Student: How does a nanobody grip a surface where oily and aromatic side chains lie among charged ones? That is the problem posed by this site on small ribosomal subunit protein bS6 from Eubacteriales.

The target is: MAKMVNYESIFVVNPQLEDEKIKEIIEKMKSLVESNAQLEKIEEWGKKKLAYEIAKQKEGYYVLMQFTAEPNFPAELERVYKITEGVIRYLIVKRDEKE

The starting nanobody is: QVQLVESGGGLVQAGGSLRLSCAASGLTDSILFMAWFRRAPGKEREFVAAILPKAGSTYYADSVKGRFTISRDHAKNTVSLQMNSLRPEDTAVYYCAAMVGLNISYLDSLENFDYWGQGTRVTVSA

This is the structural model for those sequences.
């Protein structure tokens, strides 16, 4: 229970949403992590458009978070991602030490 | 479009080391993750390691942790896999792969990777 683990998450917001809604979703996820974990970094990578139609479903507004949390928090983050309208893809992974 | 070219494969004795390189060209700014997969004779491709170049984060399959190191070379478009303490079971064709964006929520899924090299053979003799 006292063990803290380094995590990294990327979530992808529907790029067709208005900018204000996108920012609202980002702030929701930032606040959730700040309330339950130690947020170390959040970076908005922005809208990613690909030149070829084969990758169209991978377009989106990409956001990176790096945080340290107890092992039970990633499940709560995943639950919130799944129920938040506008979050279309996400990844949460345990982070190894940086090189 | 992205092209990937692996190099550095070969024959090595167990306990030895080998360094693989993957050179990417084309629309490389679109790459989200670079990864190494491998396919042993008679087996399916399996995840080995990945790097998120923008953040420098690295990820490893349990079977290679502590032995293999994925890194970004000083050259912007090159990723390397340093393989130490090699074992006969590491014998495989090693493939470089690039993910340009998330499709599903598993880093180690073949479905996320859009571009693949042709592979470089690694043979580890007993």

Tutor: It has to cover nonpolar surface while compensating polar groups for the water they lose. All structures and binding effects here are computational predictions, with no experimental measurements. Numbering runs sequentially along each chain, without an antibody scheme.

Student: The first trial pairs K54Y in CDR2 with F113N in CDR3. Binder Lys54 rests against target Trp45, while binder Phe113 has no steady target contact. What does the pair do to predicted affinity?

Tutor: It lowers it sharply. No reliable binding pose emerges, and this trial alone cannot separate the two mutations.

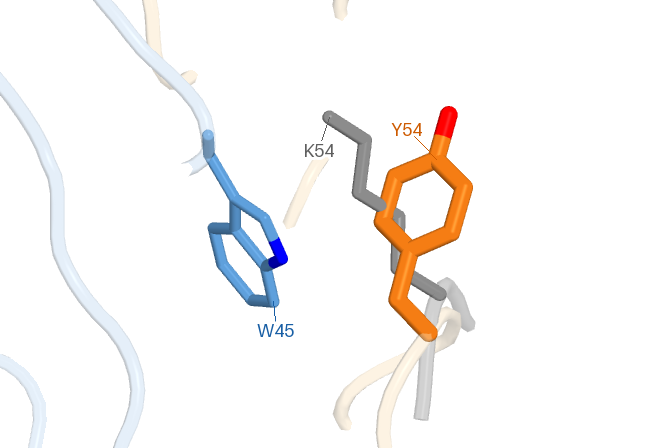
K54Y is overlaid on the earlier pose beside target Trp45, with the old side chain gray, the new one orange and the target's residues blue. Only one of the repeated predictions is pictured each time, with dashes for its possible hydrogen bonds; the description keeps to bonds found in a majority of the models.

Student: Is binding preserved, improved or reduced following K54Y alone, at that same contact with target Trp45?

Tutor: Greatly reduced, in the prediction, again without a dependable pose. This mutation is enough to do the damage, perhaps because a rigid ring cannot settle where the flexible lysine chain lies.

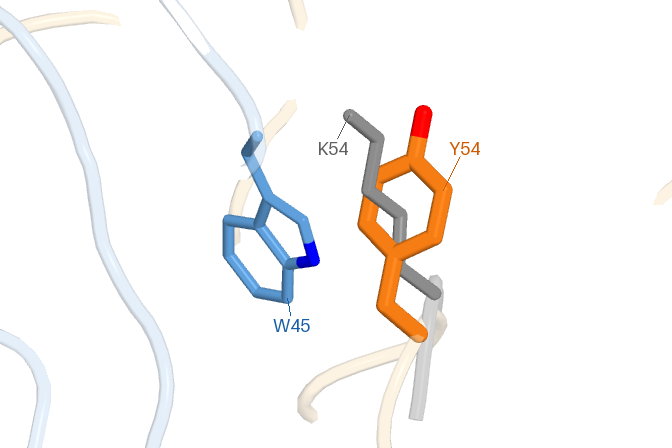
K54Y is superimposed on the earlier pose near target Trp45.

Student: Binder Leu27 in CDR1 grazes target Ala51 and Tyr52, and binder Val100 in CDR3 sits against target Leu50. Do L27R and V100I together improve or worsen binding?

Tutor: Neither; the prediction looks neutral, so they are not kept. Binder Ile100 reaches target Ile54 as well as Leu50, binder Arg27 skims target Lys49, and binder Gln1 leaves target Tyr52. The gains and losses may cancel.

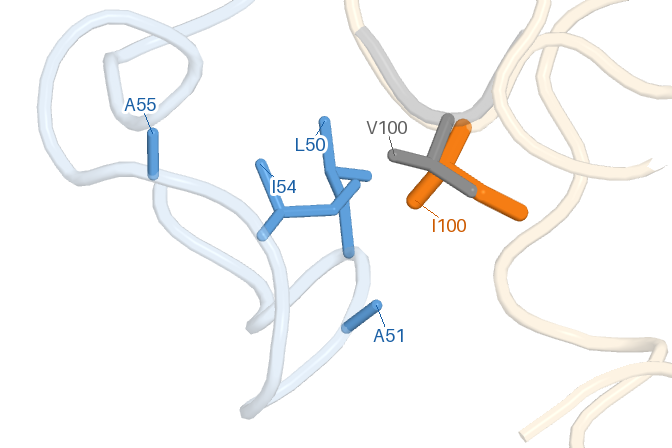
V100I is shown with target Leu50, Ala51, Ile54 and Ala55.

Student: How would L27Q with Y115F change engagement? Binder Leu27 has those same light contacts, and binder Tyr115 in CDR3 brushes target Tyr52.

Tutor: Modelled engagement is about unchanged, and the starting design stays. Binder Gln27 grazes target Ala51, while binder Phe115 leans on target Ile54. Position 27 seems too peripheral to matter much, though neither trial isolates it.

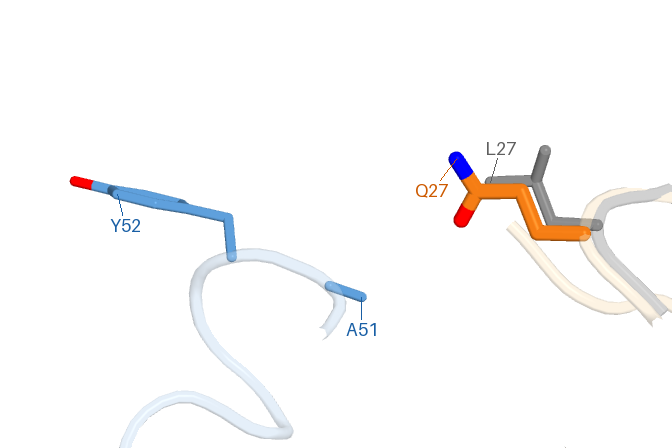
L27Q appears beside target Ala51 and Tyr52.

Student: Binder Gly101 in CDR3 makes a backbone hydrogen bond to target Lys58. Does binding rise after G101R?

Tutor: No, it is predicted to fall steeply, with no trustworthy pose. Glycine probably allows a close approach or backbone turn that arginine cannot, and the new positive charge may repel that lysine.

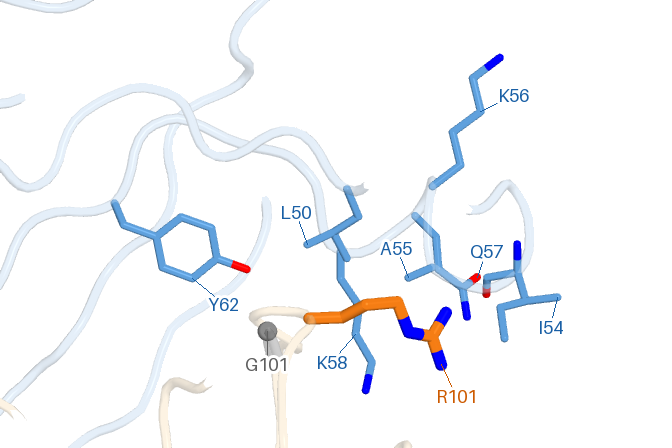
G101R is laid onto the earlier pose among target Leu50, Ile54, Lys58 and Tyr62.

Student: Binder Leu52 in CDR2 lies against target Trp45. Is L52R tolerated without loss of affinity?

Tutor: No, computed affinity drops. The arginine still meets Trp45 and forms a salt bridge with target Glu8, but binder Gln1, Ser30 and Lys54 lose their respective contacts with target Tyr52, Lys48 and Trp45. Accommodating the charge pair appears to cost more than it returns.

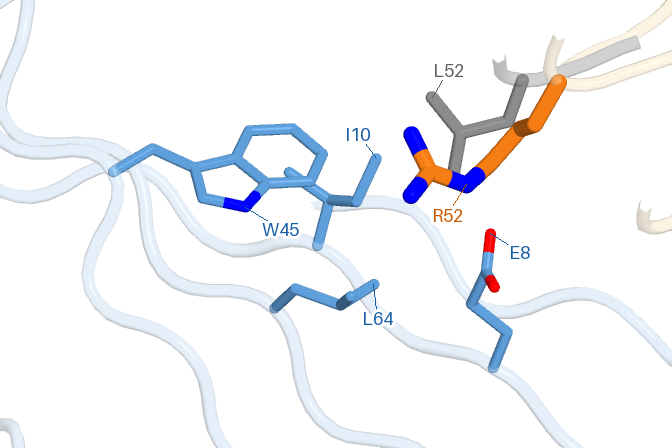
L52R is shown with target Glu8, Ile10, Trp45 and Leu64.

Student: Binder Glu111 in CDR3 only just reaches target Lys58. Tell me what E111L does to affinity.

Tutor: It lowers predicted affinity greatly, leaving the pose uncertain. So faint a contact doesn't explain that; the acid might support the loop's shape or its attraction to a positive patch.

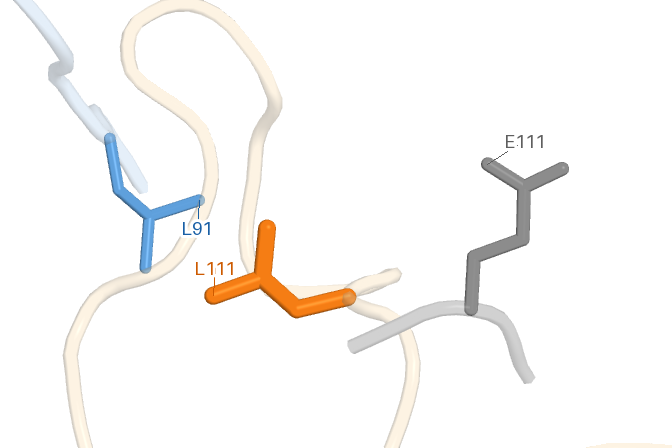
E111L is overlaid on the earlier pose near target Leu91.

Student: Binder Leu102 in CDR3 nestles among target Ile10, Arg89, Tyr90 and Leu91, with a backbone hydrogen bond to target Tyr62. Is binding preserved, improved or reduced following L102I?

Tutor: Improved, by prediction, making this the best design so far. Binder Ile102 keeps the hydrogen bond and now presses against target Tyr62 in place of Tyr90. Binder Tyr115 gains target Ile54, while binder Gln1 and Leu107 release target Tyr52 and Leu91. Branching nearer the backbone probably fits the same volume better against these strands.

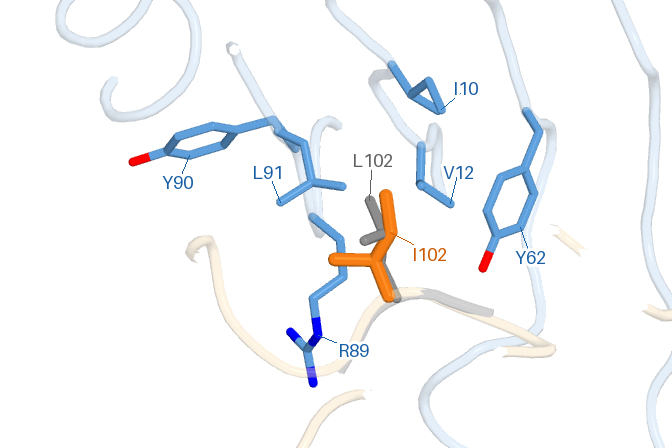
L102I appears among target Ile10, Val12, Tyr62, Arg89, Tyr90 and Leu91.

Student: With L102I carried forward, binder Tyr115 rests on target Ile54. Does Y115I improve or worsen binding?

Tutor: It worsens modelled binding severely, and no convincing pose remains. Since phenylalanine is tolerated here in a paired trial, the aromatic ring may matter more than the hydroxyl.

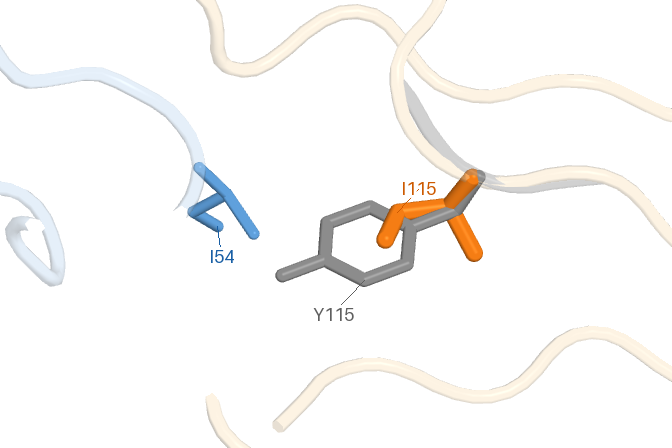
Y115I is superimposed on the earlier pose beside target Ile54.

Student: In the best design so far, binder Asn112 in CDR3 just brushes target Lys58. How would N112S change engagement?

Tutor: It weakens predicted engagement. The serine has no steady target contact, and binder Val100, Gly101 and Ile102 lose backbone hydrogen bonds to target Lys48, Lys58 and Tyr62. That suggests the asparagine braces the loop.

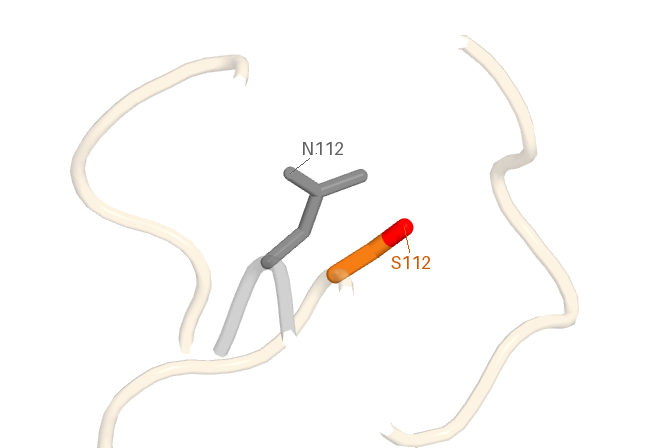
N112S is shown with no target residue near enough to draw.

Student: Binder Lys54 still lies against target Trp45. Does binding rise after K54S?

Tutor: No, computed binding falls. Serine hardly reaches the ring. Taken with the tyrosine result, this suggests the position suits a long, flexible side chain, though lysine's charge could also matter.

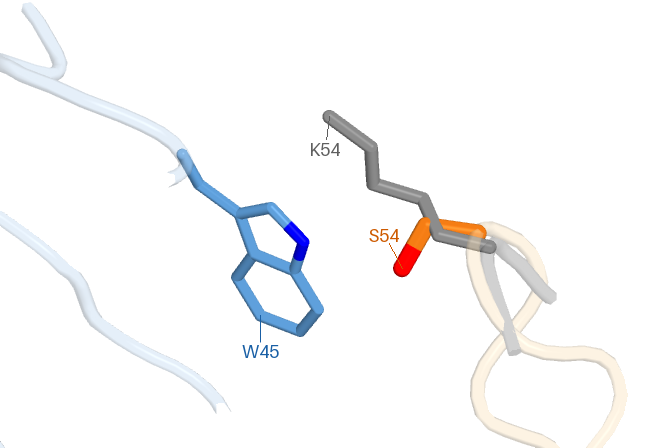
K54S appears next to target Trp45.

Student: Binder Ile102 contacts target Ile10, Tyr62, Arg89 and Leu91. Is I102W tolerated without loss of affinity?

Tutor: No, a large loss is predicted, with no reliable pose. A space that accommodates leucine and isoleucine is probably too tight for tryptophan.

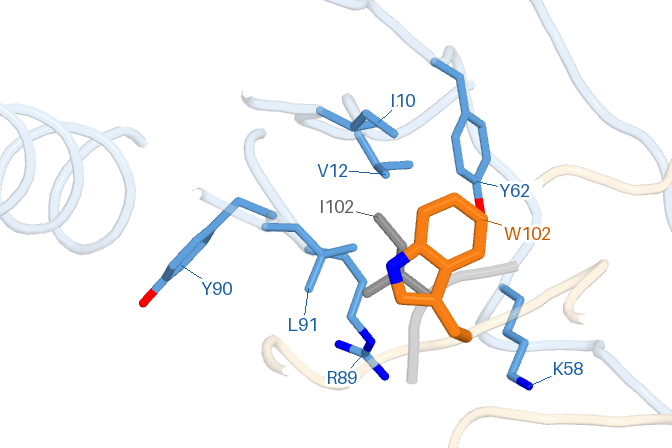
I102W is laid onto the earlier pose among target Ile10, Tyr62, Arg89 and Leu91.

Student: Binder Asp114 in CDR3 forms a salt bridge with target Lys58. What does D114S do to affinity?

Tutor: It lowers expected affinity. The serine merely grazes target Ala55, and the bridge disappears, along with backbone hydrogen bonds from binder Ser30 and Val100 to target Lys48 and from binder Gly101 to target Lys58. The charge pair likely helps hold those neighbors in place.

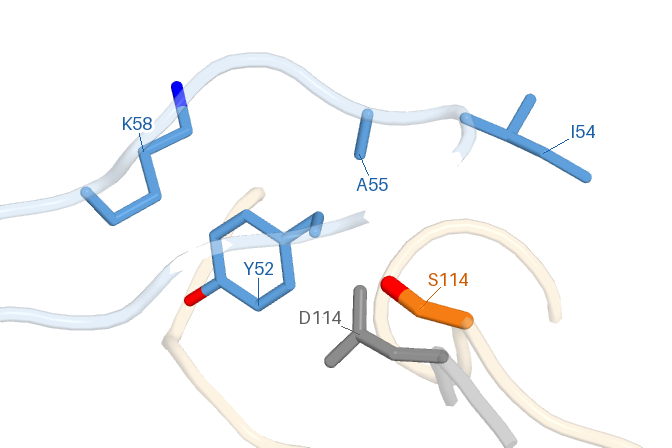
D114S is shown with target Tyr52, Ile54, Ala55 and Lys58.

Student: Binder Ala55 in CDR2 lightly touches target Glu8, Leu64 and Gln66, and binder Tyr106 in CDR3 skims target Leu91. Is binding preserved, improved or reduced following A55V with Y106R?

Tutor: Improved in the prediction, so both mutations join the best design so far. Binder Val55 settles onto target Leu64, binder Arg106 still only skims target Leu91, and binder Asn103 slips off target Lys58. Fuller nonpolar contact is a plausible reason, but neither mutation can be credited separately.

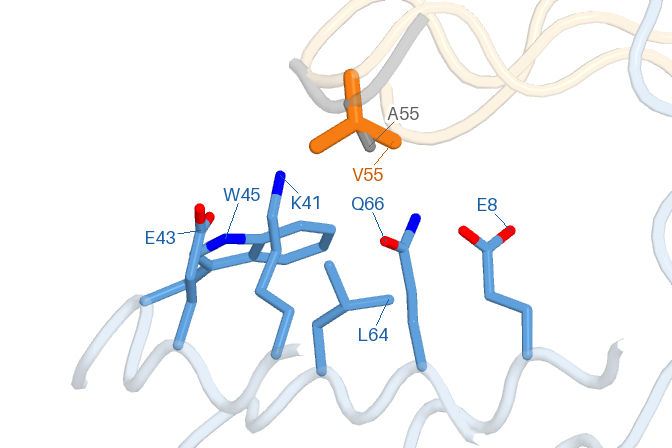
A55V appears with target Glu8, Trp45, Leu64 and Gln66.

Student: Binder Ser105 in CDR3 sits against target Tyr90 and hydrogen-bonds to its backbone. Does S105I improve or worsen binding?

Tutor: It worsens predicted binding greatly. Isoleucine still touches that tyrosine but cannot supply the hydrogen bond, and a new one between binder Ser57 and target Gln66 doesn't compensate. The target's strand backbone probably needs a small polar partner here.

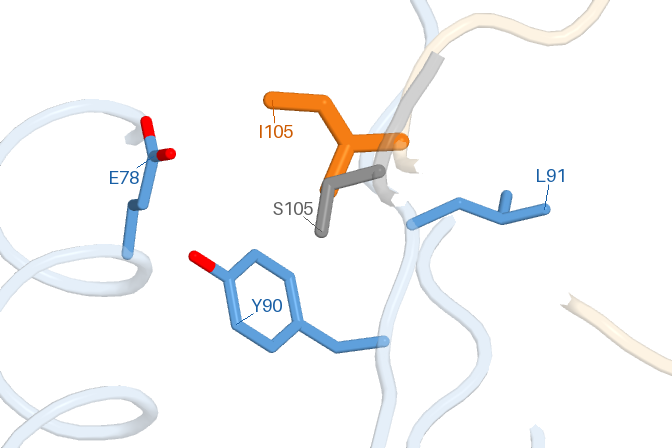
S105I is shown beside target Glu78, Tyr90 and Leu91.

Student: Binder Asn103 in CDR3 makes a backbone hydrogen bond to target Arg89. How would N103D change engagement?

Tutor: It strengthens modelled engagement and is kept. The aspartate retains that bond, adds a salt bridge to the same arginine and rests against target Lys58. Binder Val100 gains target Ile54, although binder Tyr60 and Ile102 lose backbone hydrogen bonds to target Asp96 and Arg89. Adding negative charge with little change in shape likely suits these basic neighbors.

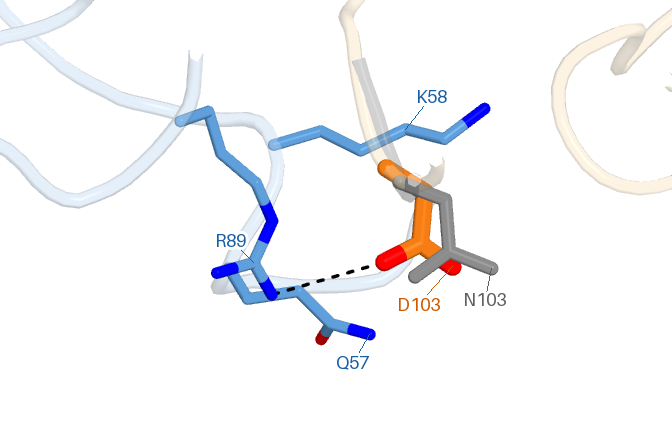
N103D appears with target Gln57, Lys58 and Arg89.

Student: Which design comes out best overall?

Tutor: The one carrying A55V, L102I, N103D and Y106R, which has a confidently modelled interface and is predicted to bind far better than the start.

Its sequence is: QVQLVESGGGLVQAGGSLRLSCAASGLTDSILFMAWFRRAPGKEREFVAAILPKVGSTYYADSVKGRFTISRDHAKNTVSLQMNSLRPEDTAVYYCAAMVGIDISRLDSLENFDYWGQGTRVTVSA

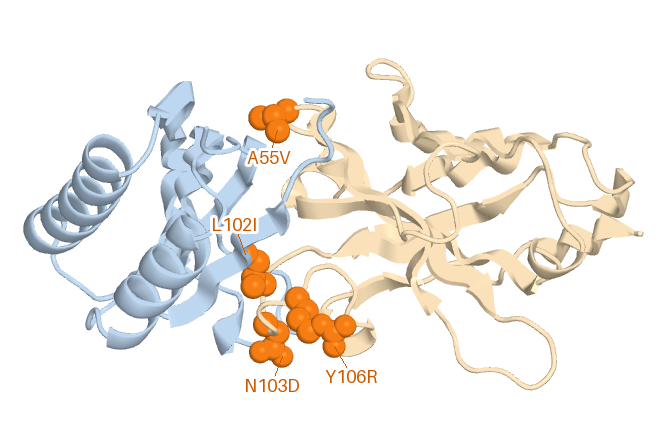
The whole final complex shows the target in pale blue and the binder in pale orange, with side chains that differ from the start as orange spheres.

Student: So what does this target want from a binder?

Tutor: The predictions favor closely fitted nonpolar contact across its strands. Binder Ile102 sits among target Ile10, Tyr62 and Leu91, while binder Leu32, Phe33 and Leu52 help cover target Ile10, Trp45 and Leu91. Binder Lys54 lends its long chain to target Trp45, and binder Val55, favored together with Arg106, meets target Leu64. Binder Val100 and aromatic Tyr115 cover target Ile54.

Around that core, they favor acids at binder positions 103 and 114 facing target Arg89 and Lys58, and a small hydroxyl at 105 for the backbone of target Tyr90. Binder Ser57 and Tyr59 supply hydrogen bonds to target Glu8, and binder Gly101, Glu111 and Asn112 are best retained, possibly for loop shape. On the binder, the predictions argue against oversized side chains at 101 and 102, arginine at 52, tyrosine or serine at 54, losing the ring at 115, and greasy replacements at 105 or 111.